Shaping a nanobody against a YdhG-like protein

The starting design is a 112-residue nanobody with no reliably modelled position on its target, a YdhG-like domain-containing protein from Micrococcaceae. All structures and outcomes here are computed predictions of the interface, not measurements.

Target: MLHTSNRQPLVDRKQGAPVATIKGTTLEEYLGKVPAELADRVAALHGALARALPEARVEIKWGQPAFVDTTILISYAAYTRHINLYTTLSSRAALAEAGDLAGFTTGKGSIQLPHDDPLPLELITRIAAARAAEYREHHVLWRS

Starting binder: EVQLVESGGGLVQAGGSLRLSCVASGITLSLYRLAWYRQPPGNERDWVATIGRSSIKYADSVKGRFTVSRDNAKNTLYLQMNSLEPEDTATYYCWDQFYNIWGQGTLVTVSS

This is the structural model for those sequences.
Amino acid sequence: MLHTSNRQPLVDRKQGAPVATIKGTTLEEYLGKVPAELADRVAALHGALARALPEARVEIKWGQPAFVDTTILISYAAYTRHINLYTTLSSRAALAEAGDLAGFTTGKGSIQLPHDDPLPLELITRIAAARAAEYREHHVLWRS
Amino acid sequence: EVQLVESGGGLVQAGGSLRLSCVASGITLSLYRLAWYRQPPGNERDWVATIGRSSIKYADSVKGRFTVSRDNAKNTLYLQMNSLEPEDTATYYCWDQFYNIWGQGTLVTVSS
């Protein structure tokens, strides 16, 4: 059974060291740990995801916020210098083929959003919509 | 359970002022991003203003006339509405972005 993600705190593979991330057991605990200077950025990311996933519930999974139906649809984690956005590789394949992800550091299911760059809200919205569509149309569950 | 309850709506003359309240339970308002929306009769909900932890933004149609604020001790969000116009007539809602929770709304009627 591989439909649930077991993603530990991500390690930047090029640098080899764990990067500290915010963890909480509830959304309120998580938000309370977000530094004030990142709070509006986290809210903007969250809002774009919520708008793209209006029927999803917000839960904490592995210490980080997730948009959930019968399975995780999308999740994110705030780090010191970036936010990781987590989705399935399958849901973003067309965006990757078109080159829309070329400027981003990506991993298996992750896209790094550096705090020093503008938050790409239109791309984030398209990523979330693609994941929702694959789940709704093809019943693709969450995978690591 | 997260709840948002608006109050303070009513009938007011054009040019007048009104203060709306949104009392929250189940969340600590200062940690969350909240907004005021309004729904004019027969129309969709329109964004009015947003308050985050470090920023406040307003729709162009209300800038300079409306002020959003927060009283953390009372866990209450406010919308101060000045220089009201008949076009401001609507049901006003507060909304929490993180849980996507709406209040029940409070009606504001601005008479000419």
């Amino acid at each position: 059974m591989l439909h649930t993600s077991n993603r530990q705190p991500l390690v930047d593979r090029k640098q080899g060291a764990p990067v500290a991330t915010i963890k909480g057991t509830t959304l309120e605990e998580y938000l309370g740990k977000v530094p004030a200077e990142l709070a509006d950025r986290v809210a903007a990311l969250h809002g774009a995801l919520a708008r793209a996933l209006p029927e999803a519930r917000v839960e904490i999974k592995w210490g980080q916020p997730a948009f959930v139906d019968t399975t995780i649809l999308i999740s994110y984690a705030a780090y010191t210098r970036h936010i990781n956005l987590y989705t399935t590789l399958s849901s973003r394949a067309a965006l990757a083929e078109a080159g829309d992800l070329a400027g981003f550091t990506t991993g298996k299911g992750s896209i790094q959003l550096p705090h020093d760059d503008p938050l790409p809200l239109e791309l984030i919205t398209r990523i979330a919509a693609a994941r929702a569509a694959e789940y709704r149309e093809h019943h693709v569950l969450w995978r690591s | 359970e997260v709840q948002l309850v608006e109050s303070g709506g009513g009938l007011v003359q054009a040019g007048g002022s009104l203060r709306l309240s949104c009392v929250a339970s189940g969340i600590t308002l200062s940690l969350y991003r909240l907004a005021w929306y309004r729904q004019p009769p027969g129309n969709e909900r329109d964004w009015v203003a947003t308050i985050g932890r470090s920023s406040i933004k307003y729709a162009d149609s209300v800038k300079g006339r409306f002020t959003v604020s927060r009283d953390n001790a009372k866990n209450t969000l406010y919308l101060q509405m000045n220089s009201l116009e008949p076009e401001d007539t609507a049901t006003y809602y507060c909304w929490d972005q993180f849980y996507n929770i709406w209040g029940q709304g409070t009606l504001v009627t601005v008479s000419s």

Residues are numbered sequentially along each chain, not by an antibody scheme. Each round changes the parent sequence, the best binder so far, and is compared with it.

Round 1 makes Y32->F + R33->Y in the binder's CDR1 loop, where neither residue has contacts that can be trusted. Is this predicted to weaken the interaction?

Result: No, the predicted interaction tightens, and both changes are kept. F32 rests against target E28 and L31, while Y33 lies on target A43 and hydrogen-bonds to D40 and the backbone of A39 and D40. Both rings plausibly suit these helical surfaces, but their effects cannot be separated.

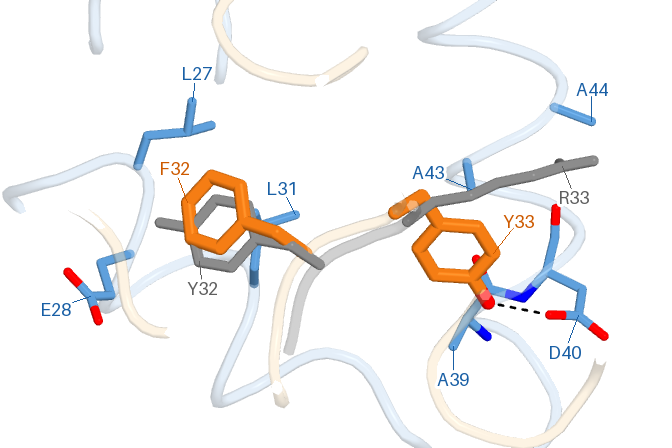
Y32->F + R33->Y near target E28, L31, D40 and A43, with old side chains gray, new ones orange and target residues blue. These views use one predicted model apiece and draw its polar contacts as dashes; a bond that most other predictions lack is treated as absent in the text.

Round 2 tries F98->V in CDR3. F98 sits against target L31, A43 and H46, and its backbone hydrogen-bonds to H46. Is the variant expected to bind worse than the parent sequence?

Result: Yes, it is predicted to bind worse, and its placement becomes uncertain. Valine probably cannot span the surface that the flat ring covers.

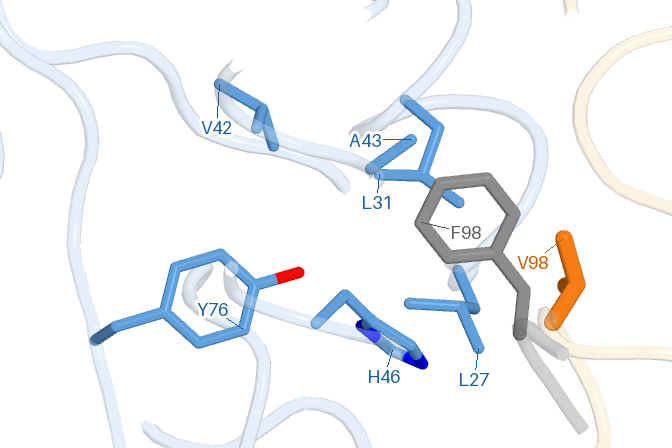
F98->V beside target L31, A43 and H46.

Round 3 tests Y99->F, at a CDR3 residue that leans on target L27. Is this a predicted gain in affinity?

Result: No, computed affinity is about unchanged, so Y99 stays. Phenylalanine also leans on L27, suggesting that the hydroxyl adds little.

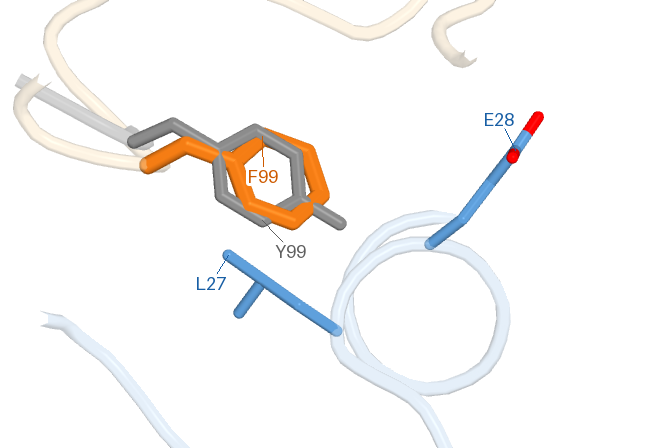
Y99->F beside target L27 and E28.

Round 4 combines S55->T + F98->I. In CDR2, S55 only grazes target D40, while F98 covers target L31, A43 and H46. Does the pair weaken the modelled interaction?

Result: Yes, the predicted interaction weakens, and no dependable pose emerges. Losing the ring may again be responsible, though T55 could contribute.

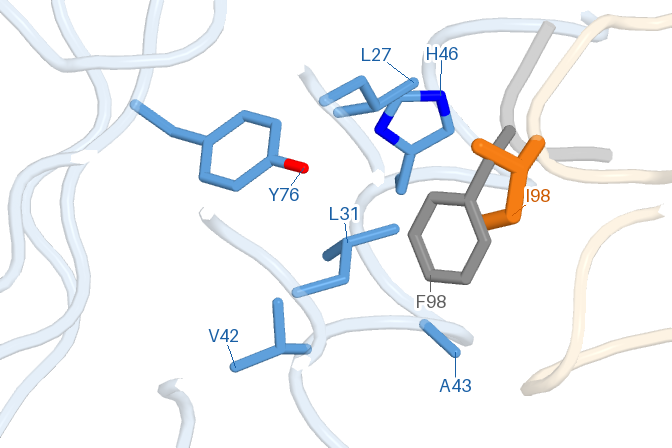
F98->I beside target L31, A43 and H46.

Round 5 makes Y99->N, replacing the ring against target L27 with a small amide. Is this a worse binder in the model?

Result: No, it is predicted to bind far better and becomes the parent sequence. N99 just brushes target L27 and V58, but binder F32 now reaches L27 and binder F98 reaches target V42. A ring at 99, whether tyrosine or phenylalanine, may have kept these neighbours from settling in.

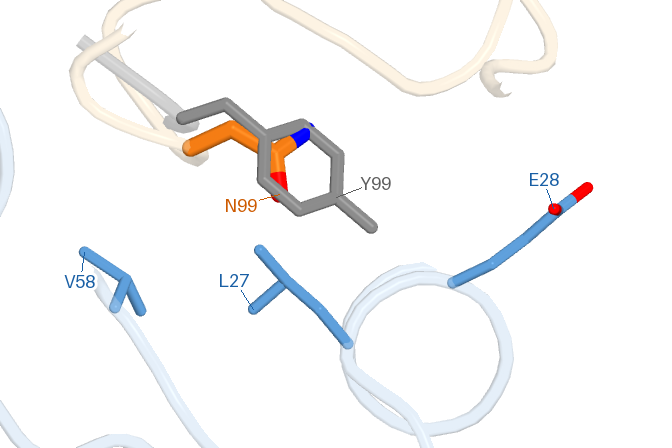
Y99->N near target L27, E28 and V58.

Round 6 tries N100->I in CDR3. N100 touches target A50 and hydrogen-bonds to the backbone of target L53 and A56. Does the substitution raise predicted affinity?

Result: Yes, predicted affinity improves, and I100 is carried forward. It nestles among target A50, P54, A56, V58 and F67, where helix, loop and strands meet. Covering this nonpolar patch apparently outweighs the lost hydrogen bonds. Binder R53 also gains a hydrogen bond to the backbone of target L31, while F98 loses touch with V42.

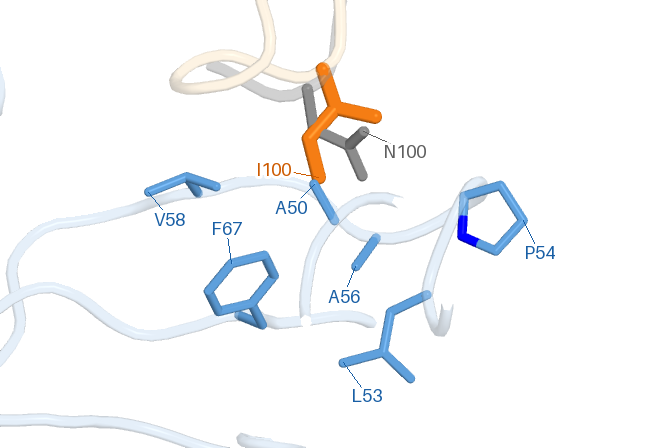
N100->I among target A50, P54, A56, V58 and F67.

Round 7 pairs T28->Y + W95->E. In CDR1, T28 hydrogen-bonds to target E28, and in CDR3, W95 lies against target A50 and R51. Is the interaction expected to weaken?

Result: Yes, the predicted interaction weakens greatly, with no reliable placement. The pair replaces a small hydrogen-bonding group with a bulky one and a large ring with a charge, and either could be costly.

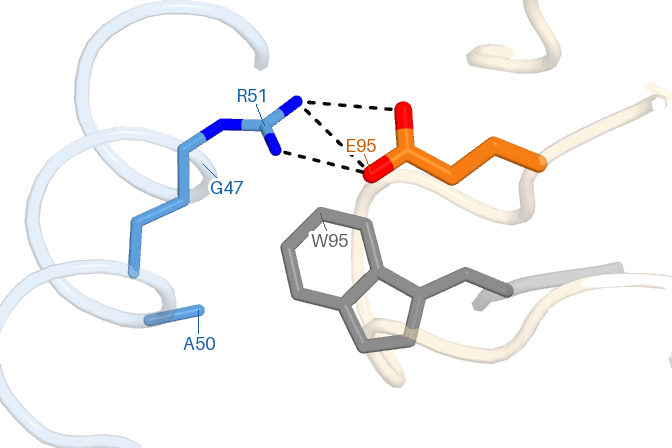
W95->E near target G47, A50 and R51.

Round 8 tests L31->M in the binder's CDR1, where the leucine rests on target G32. Is predicted binding worse than for the parent sequence?

Result: Yes, modelled binding is worse. M31 only skims target E28, L31 and G32, and binder F32 loses target L27. Branched leucine probably fills the space over the glycine better than flexible methionine.

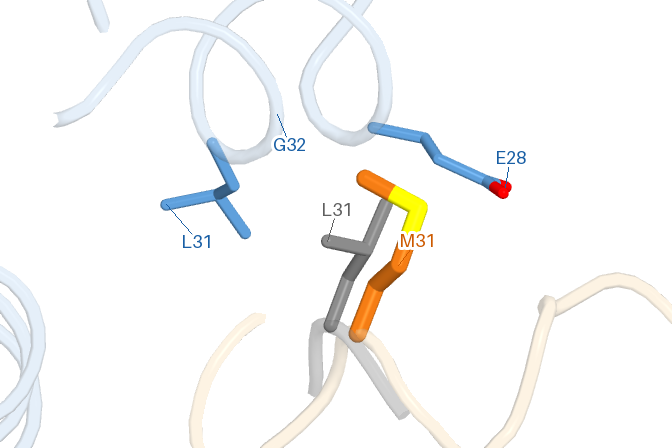
Binder L31->M beside target E28, L31 and G32.

Round 9 makes Y33->L + N99->D. Y33 hydrogen-bonds to target D40 and lies against D40 and A43, while N99 lightly touches target L27. Is this a computed gain in affinity?

Result: No, predicted affinity falls sharply, and the pose is uncertain. A negative charge near target L27 and E28 could be unfavorable, but neither change is tested alone.

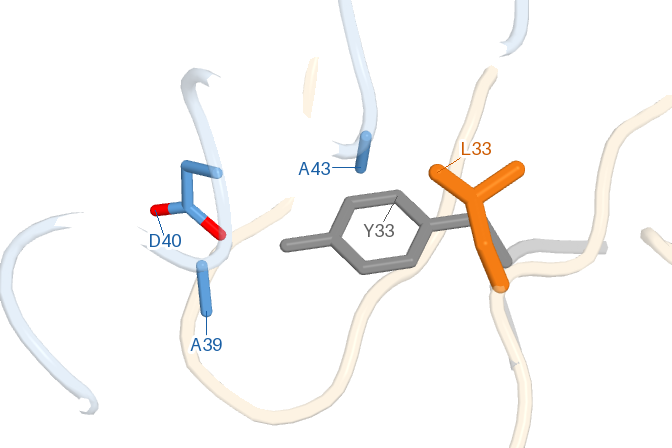
Y33->L near target A39, D40 and A43.

Round 10 tries R53->L in the binder's CDR2. The arginine hydrogen-bonds to the backbone of target L31 and V34 and rests on A39. Does the change weaken the predicted interaction?

Result: Yes, it weakens greatly in the model. Leucine keeps the A39 contact, and its backbone hydrogen-bonds to target D40. Its side chain cannot donate hydrogen bonds, however, so the likely cost is losing arginine's hold where the target's helix turns into a loop.

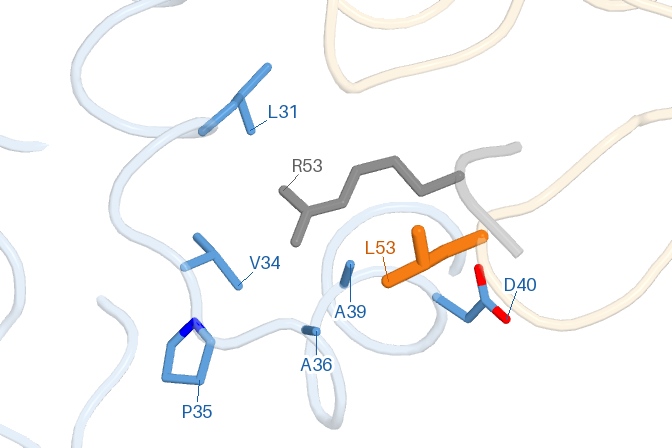
R53->L near target L31, V34, A39 and D40.

Round 11 tests S54->R, at a CDR2 residue that hydrogen-bonds to target D40. Is the variant expected to be a worse binder?

Result: No, it is predicted to bind about the same, and S54 stays. Arginine lies against target A36 and hydrogen-bonds to its backbone, apparently trading one attachment for another of similar value.

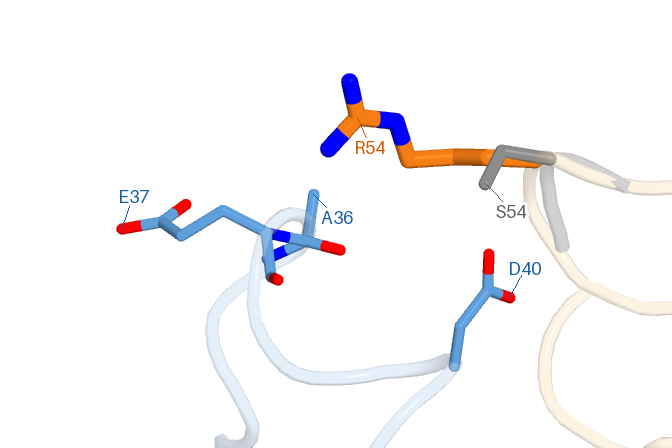
S54->R near target A36, E37 and D40.

Round 12 combines F98->Y + I100->V. F98 covers target L31, A43 and H46, and I100 fills the patch around target V58 and F67. Does the pair improve predicted affinity?

Result: No, computed affinity drops steeply. Y98 keeps the old contacts, but V100 touches only A50. Elsewhere, binder F32, R53 and W95 lose target L27, L31 and R51, respectively. Valine looks too short, although the added hydroxyl at 98 may also disturb the fit.

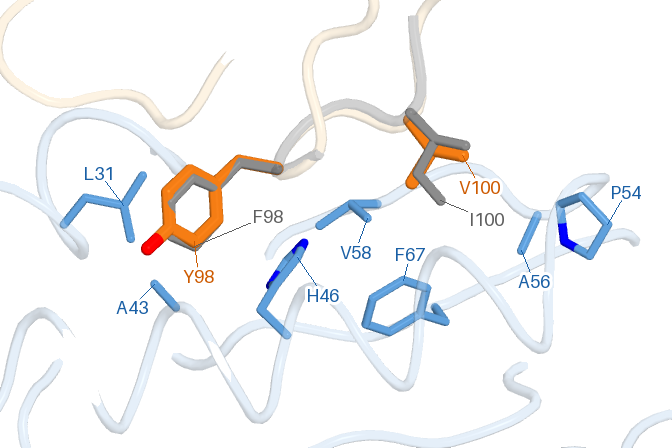
F98->Y + I100->V near target L31, A43, H46, V58 and F67.

Round 13 makes binder L31->S, again at the residue resting on target G32. Does this weaken the modelled interaction?

Result: Yes, the predicted interaction is far weaker, and the binder has no trustworthy position. Together with methionine, small polar serine suggests that this spot needs both nonpolar bulk and a suitable shape.

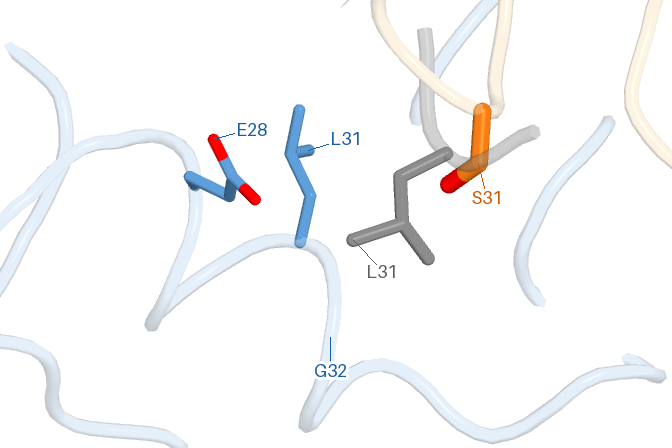
Binder L31->S near target E28, L31 and G32, with the variant laid onto the earlier design's pose.

Round 14 tries Y33->V + S54->T. Both old residues hydrogen-bond to target D40, and Y33 also lies against D40 and A43. Is this binder predicted to be worse?

Result: No, predicted binding is about the same, and the parent sequence stands. T54 keeps the bond to D40, while V33 scarcely reaches A43. Binder F98 regains target V42, and W95 loses target R51. Despite its contacts, the tyrosine seems dispensable here.

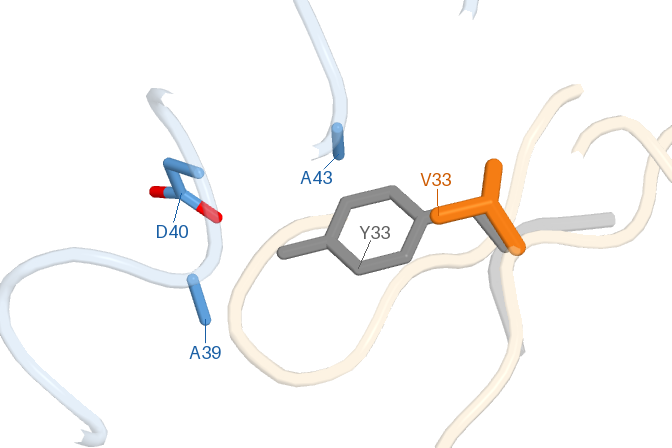
Y33->V near target A39, D40 and A43.

Round 15 tests F98->L, putting a branched aliphatic side chain where the ring meets target L31, A43 and H46. Is this a predicted gain in affinity?

Result: No, it greatly reduces predicted affinity and leaves the pose unresolved. Hydrophobicity alone seems insufficient, and phenylalanine's flat shape probably matters.

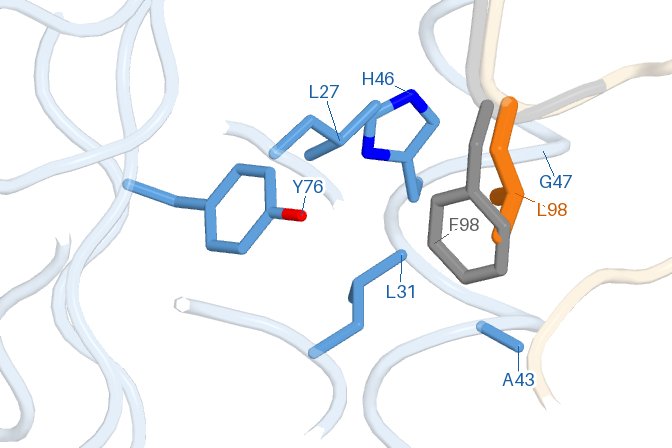
F98->L beside target L31, A43 and H46.

Round 16 pairs Y33->G + I100->M. Y33 engages target D40 and A43, and I100 contacts target A50, P54, A56, V58 and F67. Is the interaction predicted to weaken?

Result: No, the modelled interaction tightens, and both changes are kept. G33 makes no lasting contact, and M100 keeps all of isoleucine's partners except A56. Binder L31 now meets target L31, while W95 leaves target A50 and R51. The contacts do not clearly explain the gain, and neither change can take sole credit.

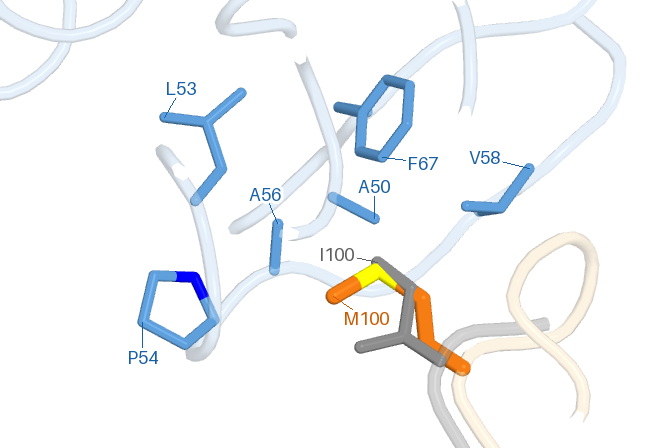
I100->M among target A50, P54, V58 and F67.

The best design overall carries Y32->F + R33->G + Y99->N + N100->M. It is predicted to bind far better than the start, with a confidently modelled interface.

Best binder: EVQLVESGGGLVQAGGSLRLSCVASGITLSLFGLAWYRQPPGNERDWVATIGRSSIKYADSVKGRFTVSRDNAKNTLYLQMNSLEPEDTATYYCWDQFNMIWGQGTLVTVSS

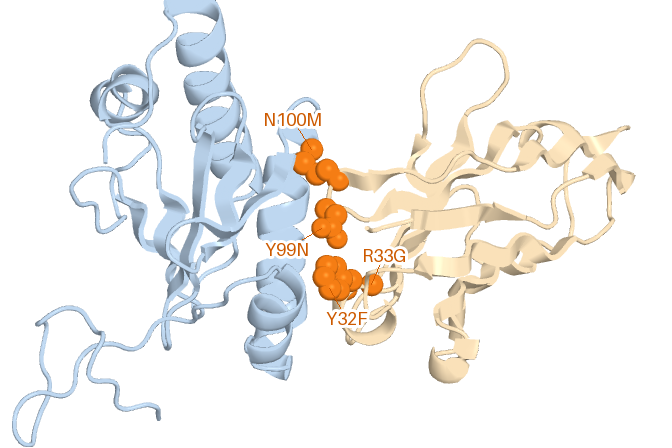
The whole final complex, with the target pale blue, the binder pale orange and side chains that differ from the start as orange spheres.

Against this target, the predictions favor nonpolar contacts framed by hydrogen bonds. Binder L31 and F32 cover the helix bearing target L27, E28, L31 and G32. Binder F98 sets its ring against target L31, A43 and H46, and isoleucine or methionine at 100 fills the patch formed by target A50, P54, V58 and F67. Around them, binder R53 holds the backbone of target L31 and V34, T28 bonds to target E28, S54 and S55 bond to target D40, and Q97 bonds to target A43 and H46.

The predictions also favor a small neutral residue such as asparagine at binder position 99, while 33 can do without a side chain and 54 tolerates other polar residues. They argue against rings at 99, aliphatic replacements for F98, methionine or serine at 31, and leucine at 53. Valine at 100 and aspartate at 99 warrant caution, though each is seen only alongside another change.